The target is bacterial thioredoxin: MAVEYTDANFKEKVLDSEKLTMVDFWAEWCGPCRAIGPVVEELSKEYNGSVNIGKVNVDQNPQLSINYGITSIPAIIFVKGGKVVDKLVGAQPKSNFVKKIEALK

The starting antibody Fv, numbered sequentially along each chain, is: VH: QVQLVQSGAEVKKPGASVKVSCKASGYTFDFLAMHWVRQAPGQGLEWMGRIELYSGSPKYAPRLQDRVTMTRDTSTSTVYMELSSLRSEDTAVYYCARDDDGSPDYWGQGTTVTVSS VL: DVVMTQSPLSLPVTLGQPASISCKSSQSLRTSIGKSLLNWFQQRPGQSPRRLIYWASKRASGVPDRFSGSGSGTDFTLKISRVEAEDVGVYYCMQSKYDPPTFGQGTRLEIK

The predicted pose of the binder on its target:
């Protein structure tokens, strides 16, 4: 299940993790975000135990949006070792997410 | 170029149903939702709902949710809107429009539905 | 539902003169990423609506620069710097932050 990342838990759940983490920045009003939401949920189940997969609601977590320069959504960042190692912007096919995960994990 | 081509005009009696189609081309038909908006003669625009094309999940305007059904067929790049239990006040032009971050950016040509006894 | 209130509802304008349409929202349309989700559409007689402005102030592709949008939060304005004959039609604002999305009543622009 995709984890809810927040301004409060992001350091513990993402930055301090040794695993690759995929983070989906989204909002309820964002049409393309709603389109990829099911893809993110599928991936969270498929990679359970090997890759952290979660979501940030930008309306509820403005500090994370500021910290990562999120001005357009959907935006997906990949974090490993406490650092952003890649990103995808915009709605993408599931296969593109899989390619990124496999290259980075 | 984005194109949304809708099915032709319909004349229906009260109590019947109508199903309007909207065929999309010129973009990838699996990421952007499709809105349906109607306009009664001489009136403004009324949002009816949208369908998420990836999941097939619809969201309906509360006022219409008991009578409207939206579906999509990804193999033909087509969305459908069905309105049941038609009334004379359902007489309107029905538009499909592609979603762009919640805002309809490209609109179909419209389908006139006339409900009369 | 979020109520969108336009004024004026009827706007006669002399060719070549500016026009201004107000739209007020019953709730703030501002987002945490710095955008206000207010949209403007033009509907020429007998045609489908056409998007003019999104995010309160961004012109859609192909829209002439005589059209501009401004405002944030609850108060928004569409301006036409010099009205041309082709600008005749009905203009709608629409909020896209809350479900259901809602439109203003429309403003009919006419050449006097």
């Amino acid at each position: 299940m995709a984890v809810e990342y927040t301004d409060a838990n992001f350091k513990e759940k993402v930055l301090d993790s040794e695993k690759l983490t995929m983070v989906d920045f989204w909002a309820e009003w964002c049409g393309p975000c709603r389109a990829i939401g099911p893809v993110v949920e599928e991936l969270s189940k498929e990679y359970n135990g090997s890759v952290n997969i979660g979501k940030v609601n930008v309306d509820q977590n403005p500090q994370l949006s500021i910290n990562y320069g999120i001005t357009s959504i959907p935006a997906i960042i990949f974090v490993k070792g406490g650092k952003v190692v890649d990103k995808l912007v915009g709605a993408q096919p599931k296969s593109n997410f899989v390619k990124k995960i496999e290259a980075l994990k | 170029q984005v194109q949304l081509v809708q099915s032709g005009a319909e004349v229906k009696k009260p109590g019947a149903s109508v199903k309007v189609s909207c065929k999309a081309s010129g973009y990838t038909f699996d990421f952007l939702a499709m809105h349906w908006v109607r306009q009664a003669p001489g009136q403004g625009l009324e949002w009816m709902g949208r369908i998420e094309l990836y999941s097939g999940s619809p969201k309906y305007a509360p006022r219409l949710q008991d009578r409207v059904t939206m579906t999509r067929d990804t193999s033909t790049s087509t969305v459908y809107m069905e309105l049941s239990s038609l009334r004379s006040e359902d007489t309107a032009v029905y538009y499909c429009a592609r979603d762009d971050d919640g805002s309809p950016d490209y609109w179909g040509q419209g389908t006139t539905v006339t409900v009369s006894s | 539902d979020v109520v969108m209130t336009q004024s004026p509802l009827s706007l006669p304008v002399t060719l070549g003169q500016p026009a201004s349409i107000s739209c007020k929202s019953s709730q703030s349309l501002r987002t945490s990423i710095g955008k206000s989700l207010l949209n403007w559409f033009q509907q020429r007689p007998g045609q489908s609506p056409r998007r003019l402005i999104y995010w309160a102030s961004k012109r859609a592709s192909g829209v002439p620069d005589r059209f501009s949008g401004s405002g944030s939060g609850t108060d928004f304005t569409l301006k036409i710097s010099r009205v041309e004959a082709e600008d005749v039609g009905v203009y709608y604002c629409m909020q896209s932050k809350y479900d259901p999305p809602t439109f203003g009543q429309g403003t009919r622009l006419e050449i006097k």

All structures and binding effects described here are computed predictions, and none has been tested by experiment.

Imagine a mutant that differs from the starting antibody only by light-chain S32G and K97R. How would its affinity compare?

Its predicted affinity is much higher. In CDR-L1, S32 hydrogen-bonds to the backbone of target V58 and rests against target P62, whereas glycine bonds through its own backbone to target D59. In CDR-L3, K97 only grazes target W29, while arginine lies against the acidic target D59 and forms a salt bridge. Engaging D59 probably explains the gain, though neither mutation can take the credit alone. This mutant becomes the parent, the design on which further mutations are made.

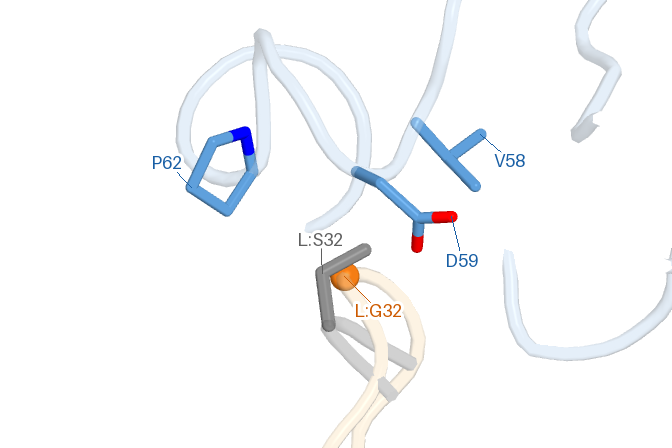
Light-chain S32G, with the old side chain in gray, the new residue in orange and target V58, D59 and P62 in blue. Each close-up shows one of several predicted models, with close polar atoms joined by dashes; the text counts only contacts that most of the models share.

If heavy-chain F31I and light-chain R97S are made, is the result a stronger or weaker binder?

Much weaker, by prediction. In the parent, heavy-chain F31 in CDR-H1 packs against target A91, and light-chain R97 pairs with target D59. The mutant cannot be placed reliably on the target, so its contacts are unknown. Serine cannot form a salt bridge, which is a plausible cause, but losing the aromatic ring may also matter. The parent stays.

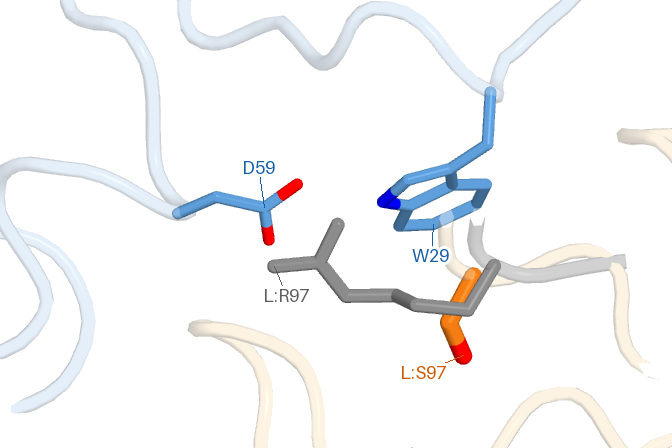
Light-chain R97S, shown with target W29 and D59.

Does light-chain I33V favor binding or disfavor it?

It disfavors binding in the model and is dropped. This CDR-L1 isoleucine sits against target W29, V58, I70, T71 and I73, a largely hydrophobic patch. Valine, one carbon smaller, keeps these contacts except for I73. It may fill the patch less well in this parent.

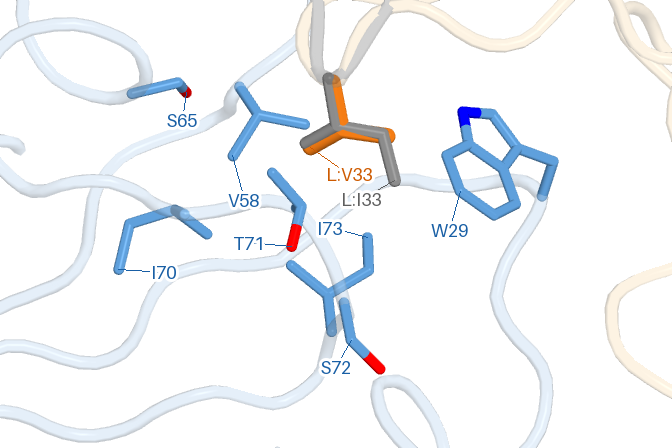
Light-chain I33V among target W29, V58, I70, T71 and I73.

How would affinity compare if the parent carried heavy-chain R50Q and D101L?

Predicted affinity is roughly unchanged. Glutamine removes a positive charge in CDR-H2 from beside the positive target R34, which it only brushes. In CDR-H3, D101 skims target W29 through P32, while leucine packs against target C30 and P32. Both changes look helpful chemically, yet they bring no net gain, and light-chain I33 loses contact with target I73. Neither is kept.

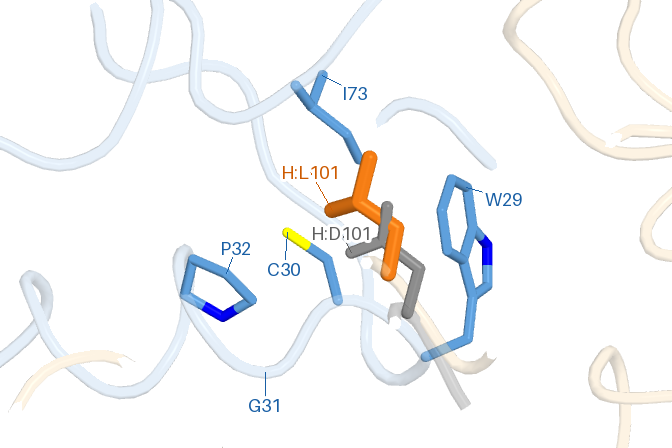
Heavy-chain D101L beside target W29, C30, G31, P32 and I73.

Would light-chain G32E make a stronger or weaker binder?

A far weaker one is predicted. The parent's glycine makes a backbone hydrogen bond to target D59, and with glutamate no dependable binding arrangement emerges. Both serine and glycine can be accommodated here, so a longer, negative side chain probably crowds the site or repels D59. Glycine stays.

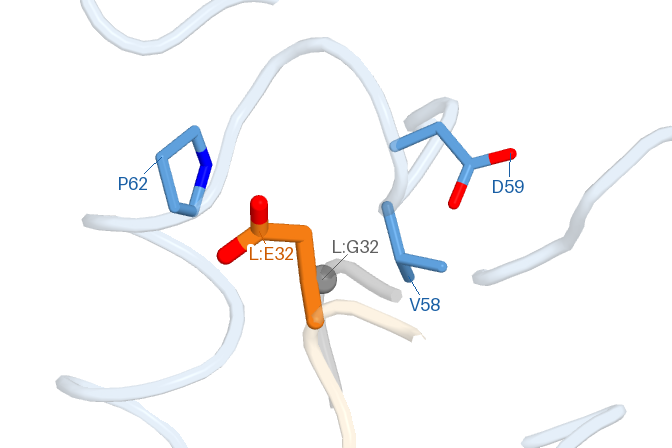
Light-chain G32E, shown with target V58, D59 and P62.

Do heavy-chain F31Y and light-chain T31I together favor binding or disfavor it?

They strongly disfavor it, according to the prediction. Tyrosine adds a hydroxyl to the ring that meets target A91, and isoleucine replaces a smaller, polar CDR-L1 residue lying against target W29. Either site may be short of room, but the modeled complex is too uncertain to show which. Both mutations are discarded.

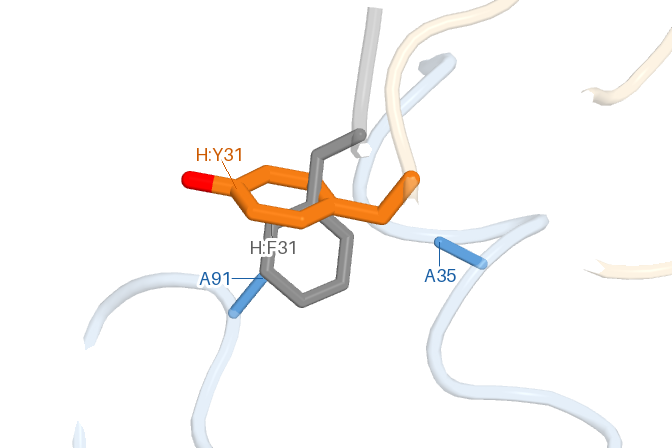
Heavy-chain F31Y, shown with target A35 and A91.

Suppose the only differences from the parent are heavy-chain E52T and light-chain T31S. What happens to affinity?

Computed affinity falls sharply. In the parent, heavy-chain E52 in CDR-H2 lies along target R34 and forms a salt bridge with it, while light-chain T31 touches target W29. The mutant yields no trustworthy pose. Threonine lacks the charge for that bridge and serine offers the tryptophan less surface, so either could contribute. The parent is retained.

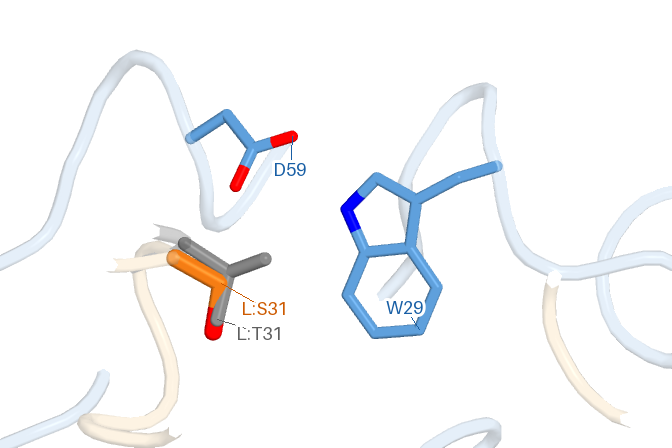
Light-chain T31S, shown with target W29 and D59.

With heavy-chain Y54N and D101E, would you call the binder stronger or weaker?

Stronger, as modeled. Asparagine in CDR-H2 rests against target A35, as the tyrosine does. Heavy-chain E101 has no lasting contact where aspartate skims target W29 through P32, and light-chain R97 gains packing against target W29. These small shifts do not clearly explain the improvement. Both mutations pass into the new parent.

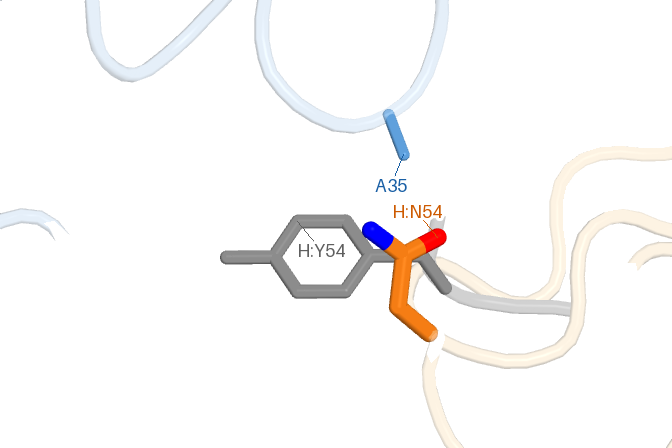
Heavy-chain Y54N beside target A35.

Is binding favored or disfavored by heavy-chain D99E?

It is predicted to be favored. Aspartate at this CDR-H3 position makes no stable contact, while glutamate hydrogen-bonds to the backbone of target G31 and forms a salt bridge with target R34. The charge is the same, so the extra methylene probably supplies the necessary reach.

The light-chain contacts shift too: W55 in CDR-L2 settles against target W29, R97 moves its packing from target W29 to D59, and I33 loses target I73. Light-chain D99 also comes near the similarly charged target E28. This mutant becomes the parent.

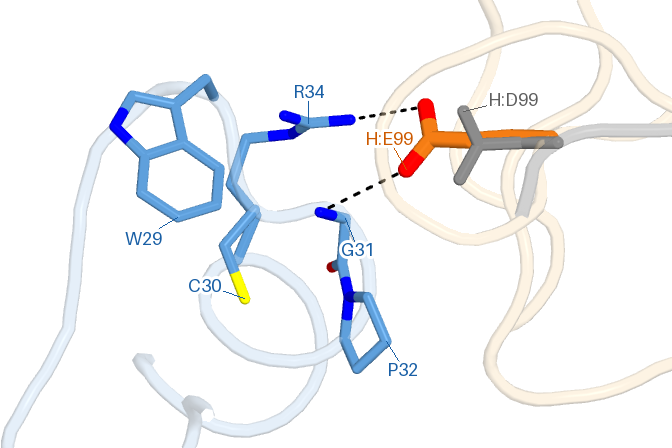
Heavy-chain D99E beside target W29, G31, P32 and R34.

Picture this parent with heavy-chain E52Y and light-chain R97K. How does its affinity compare?

Expected affinity is lower. Tyrosine leans on target G31 in place of the glutamate's salt bridge to target R34. Lysine keeps the positive charge but only grazes target W29 and D59, which suggests that the bridge to D59 depends on arginine's reach and shape. Heavy-chain R50 and N54 also lose their hold on target R34 and A35, respectively. Neither mutation is adopted.

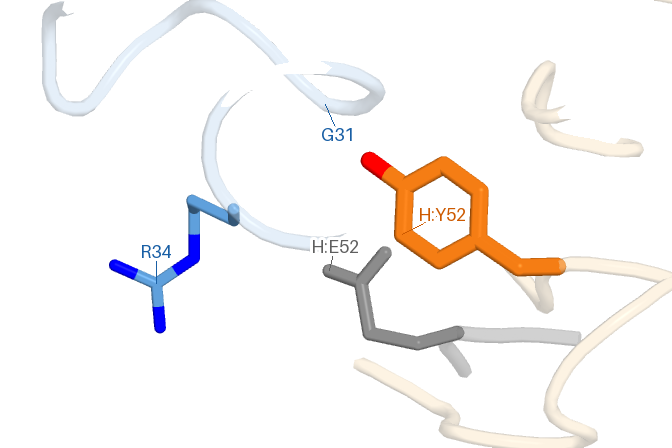
Heavy-chain E52Y beside target G31 and R34.

If heavy-chain N54Q is made, is the binder stronger or weaker?

Neither, as predicted binding is comparable. In the current parent, asparagine packs against target A35 and hydrogen-bonds to its backbone, whereas the longer glutamine makes only glancing contact. That interaction therefore seems to contribute little. The parent keeps its asparagine.

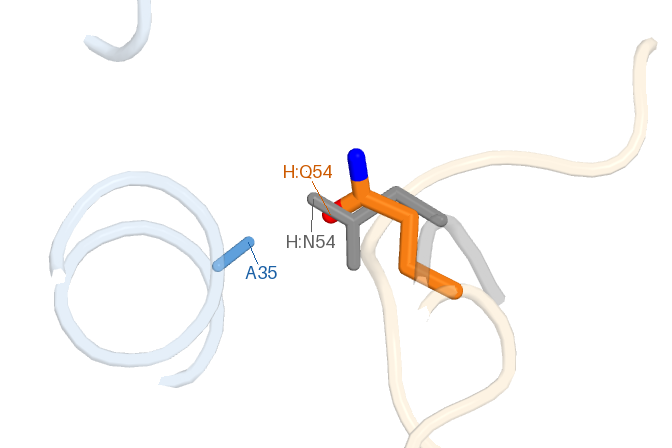
Heavy-chain N54Q beside target A35.

Does combining heavy-chain E52S with light-chain R97F favor binding or disfavor it?

It heavily disfavors binding in the model. Serine has no sustained contact where glutamate pairs with target R34. Phenylalanine packs against target W29 and D59 but cannot reproduce arginine's salt bridge. The added aromatic contact apparently fails to make up for the lost charge pairing, even though light-chain D99 is no longer close to target E28. The parent stands.

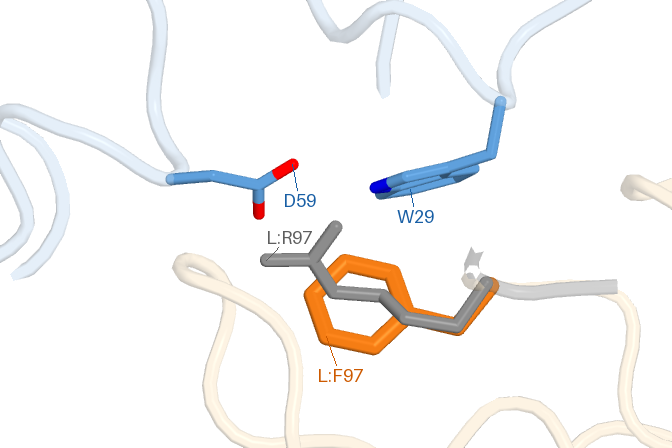
Light-chain R97F beside target W29 and D59.

Consider a mutant with light-chain I33V and S96G. Where does its affinity lie relative to the parent?

It is computed to be about level. Valine keeps target W29 and T71, gives up V58 and I70, and picks up I73. Light-chain position 96, in CDR-L3, only brushes target W29 as either serine or glycine. I33V alone is unfavorable in an earlier parent, so the glycine or the intervening heavy-chain mutations may offset its cost. The pair is not carried forward.

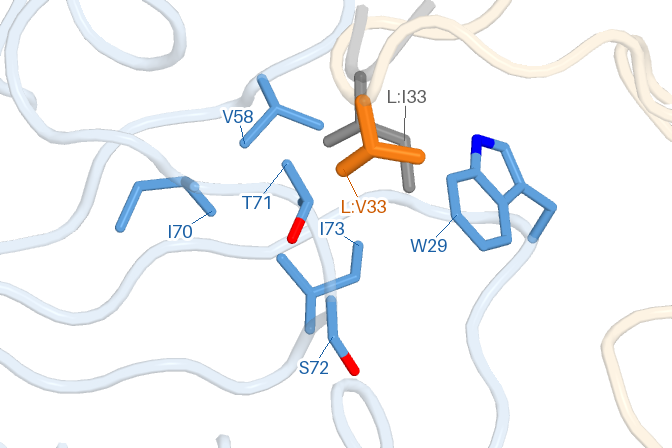
Light-chain I33V among target W29, V58, I70, T71 and I73.

Would heavy-chain E99D with light-chain S96F give a stronger or weaker binder?

Much weaker, the model suggests. Shortening the glutamate reduces its hydrogen bond to target G31 and its salt bridge with target R34 to faint contacts. Phenylalanine, like serine, hardly meets target W29. Heavy-chain F31 also loses target A91, and light-chain W55 loses target W29. Undoing the helpful D99E probably accounts for part of the drop, and the bulky ring may add to it. Both are rejected.

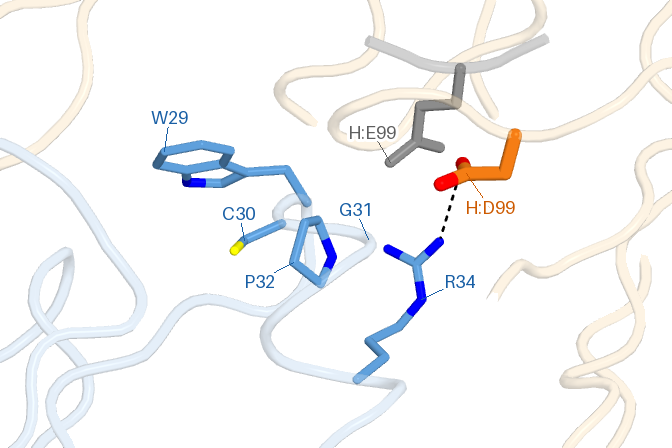
Heavy-chain E99D beside target W29, G31, P32 and R34.

Do heavy-chain E99G and light-chain R97S work for binding or against it?

Strongly against it, by prediction. Glycine gives up the glutamate's bonds to target G31 and R34, and serine exchanges the bridge to target D59 for a slight touch on target W29. Light-chain W55 again comes away from that tryptophan. The result fits a need for charge pairing on both chains, though the separate costs are unknown. The parent is unchanged.

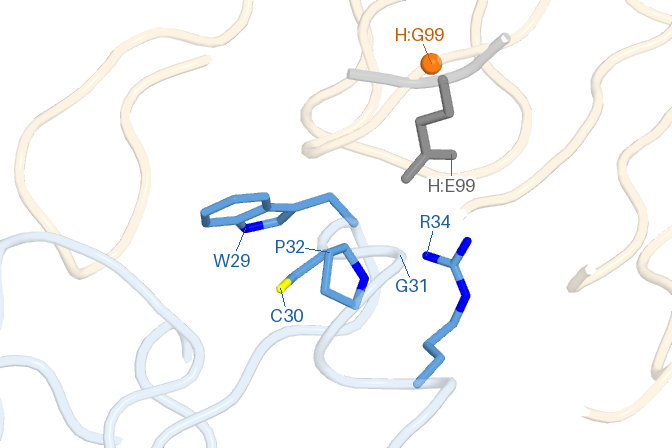
Heavy-chain E99G beside target W29, G31, P32 and R34.

Imagine the parent altered only by heavy-chain F31D and E99D. How would affinity compare?

Modeled affinity is lower. Aspartate at heavy-chain 31 finds no steady partner where phenylalanine packs against target A91. At heavy-chain 99, the shorter acid just skims target G31 and loses the bridge to target R34. Light-chain W55 parts from target W29, and light-chain D99 moves away from target E28. Since reversing D99E could explain the decline by itself, the value of the phenylalanine remains uncertain. Neither mutation is kept.

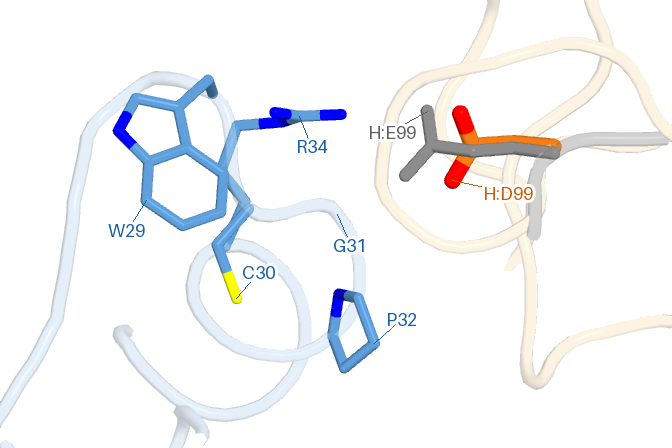
Heavy-chain E99D, shown with target W29, C30, G31, P32 and R34.

If heavy-chain A33Q and R50Q are made, is the result stronger or weaker?

Weaker, in the prediction. In CDR-H1, alanine only grazes target R34, while glutamine presses against target G31. Heavy-chain Q50 sheds arginine's like charge beside target R34, but also its packing there. Nearby, heavy-chain E52 abandons its bridge to R34 for contact with target A35, heavy-chain N54 loses its hydrogen bond to A35, and heavy-chain K59 brings another positive charge toward R34. R50Q is tolerated in an earlier pairing, so added bulk at heavy-chain 33 is a plausible but unproven cause. The parent stays.

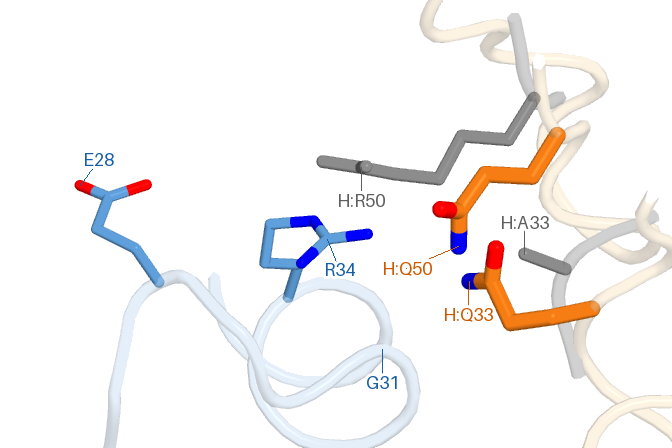
Heavy-chain R50Q and A33Q near target E28, G31 and R34.

Which design comes out best overall?

It carries light-chain S32G and K97R with heavy-chain Y54N, D99E and D101E. It is predicted to bind far better than the starting antibody, and its interface is modeled with confidence.

Its sequence is: VH: QVQLVQSGAEVKKPGASVKVSCKASGYTFDFLAMHWVRQAPGQGLEWMGRIELNSGSPKYAPRLQDRVTMTRDTSTSTVYMELSSLRSEDTAVYYCAREDEGSPDYWGQGTTVTVSS VL: DVVMTQSPLSLPVTLGQPASISCKSSQSLRTGIGKSLLNWFQQRPGQSPRRLIYWASKRASGVPDRFSGSGSGTDFTLKISRVEAEDVGVYYCMQSRYDPPTFGQGTRLEIK

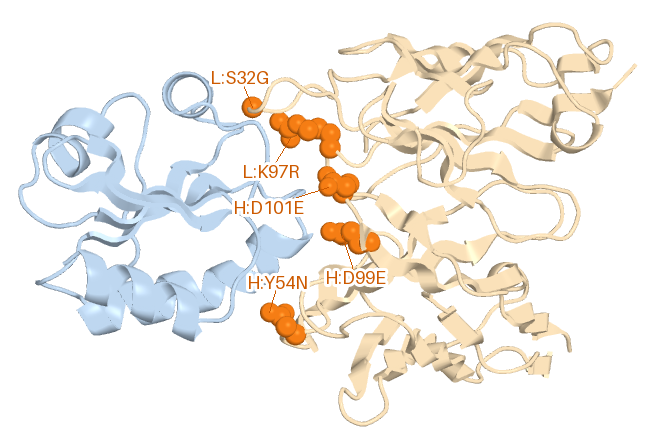
The whole final complex, with the target in pale blue, the binder in pale orange and the side chains that differ from the start as orange spheres.

What does this target want from a binder?

The predictions favor complementary charges on side chains long enough to reach their partners. Target R34 pairs with glutamates at heavy-chain 52 and 99, the latter also bonding to the backbone of target G31, and target D59 pairs with arginine at light-chain 97. The evidence is cleanest for heavy-chain 99, because the others change only alongside another mutation.

They also favor packing around target W29 from light-chain T31, I33, L37 and W55, with the isoleucine extending across the neighboring hydrophobic patch. Light-chain 32 is best kept small, as glycine. Phenylalanine at heavy-chain 31 is the cautious choice against target A91, and heavy-chain 54 accepts asparagine or glutamine.

The predictions argue against glutamate at light-chain 32, shortening or neutralizing the acids that meet target R34, and replacing light-chain R97, even with lysine. Extra bulk at light-chain 31 or 96 or heavy-chain 33 is also suspect, though only paired mutations point to it.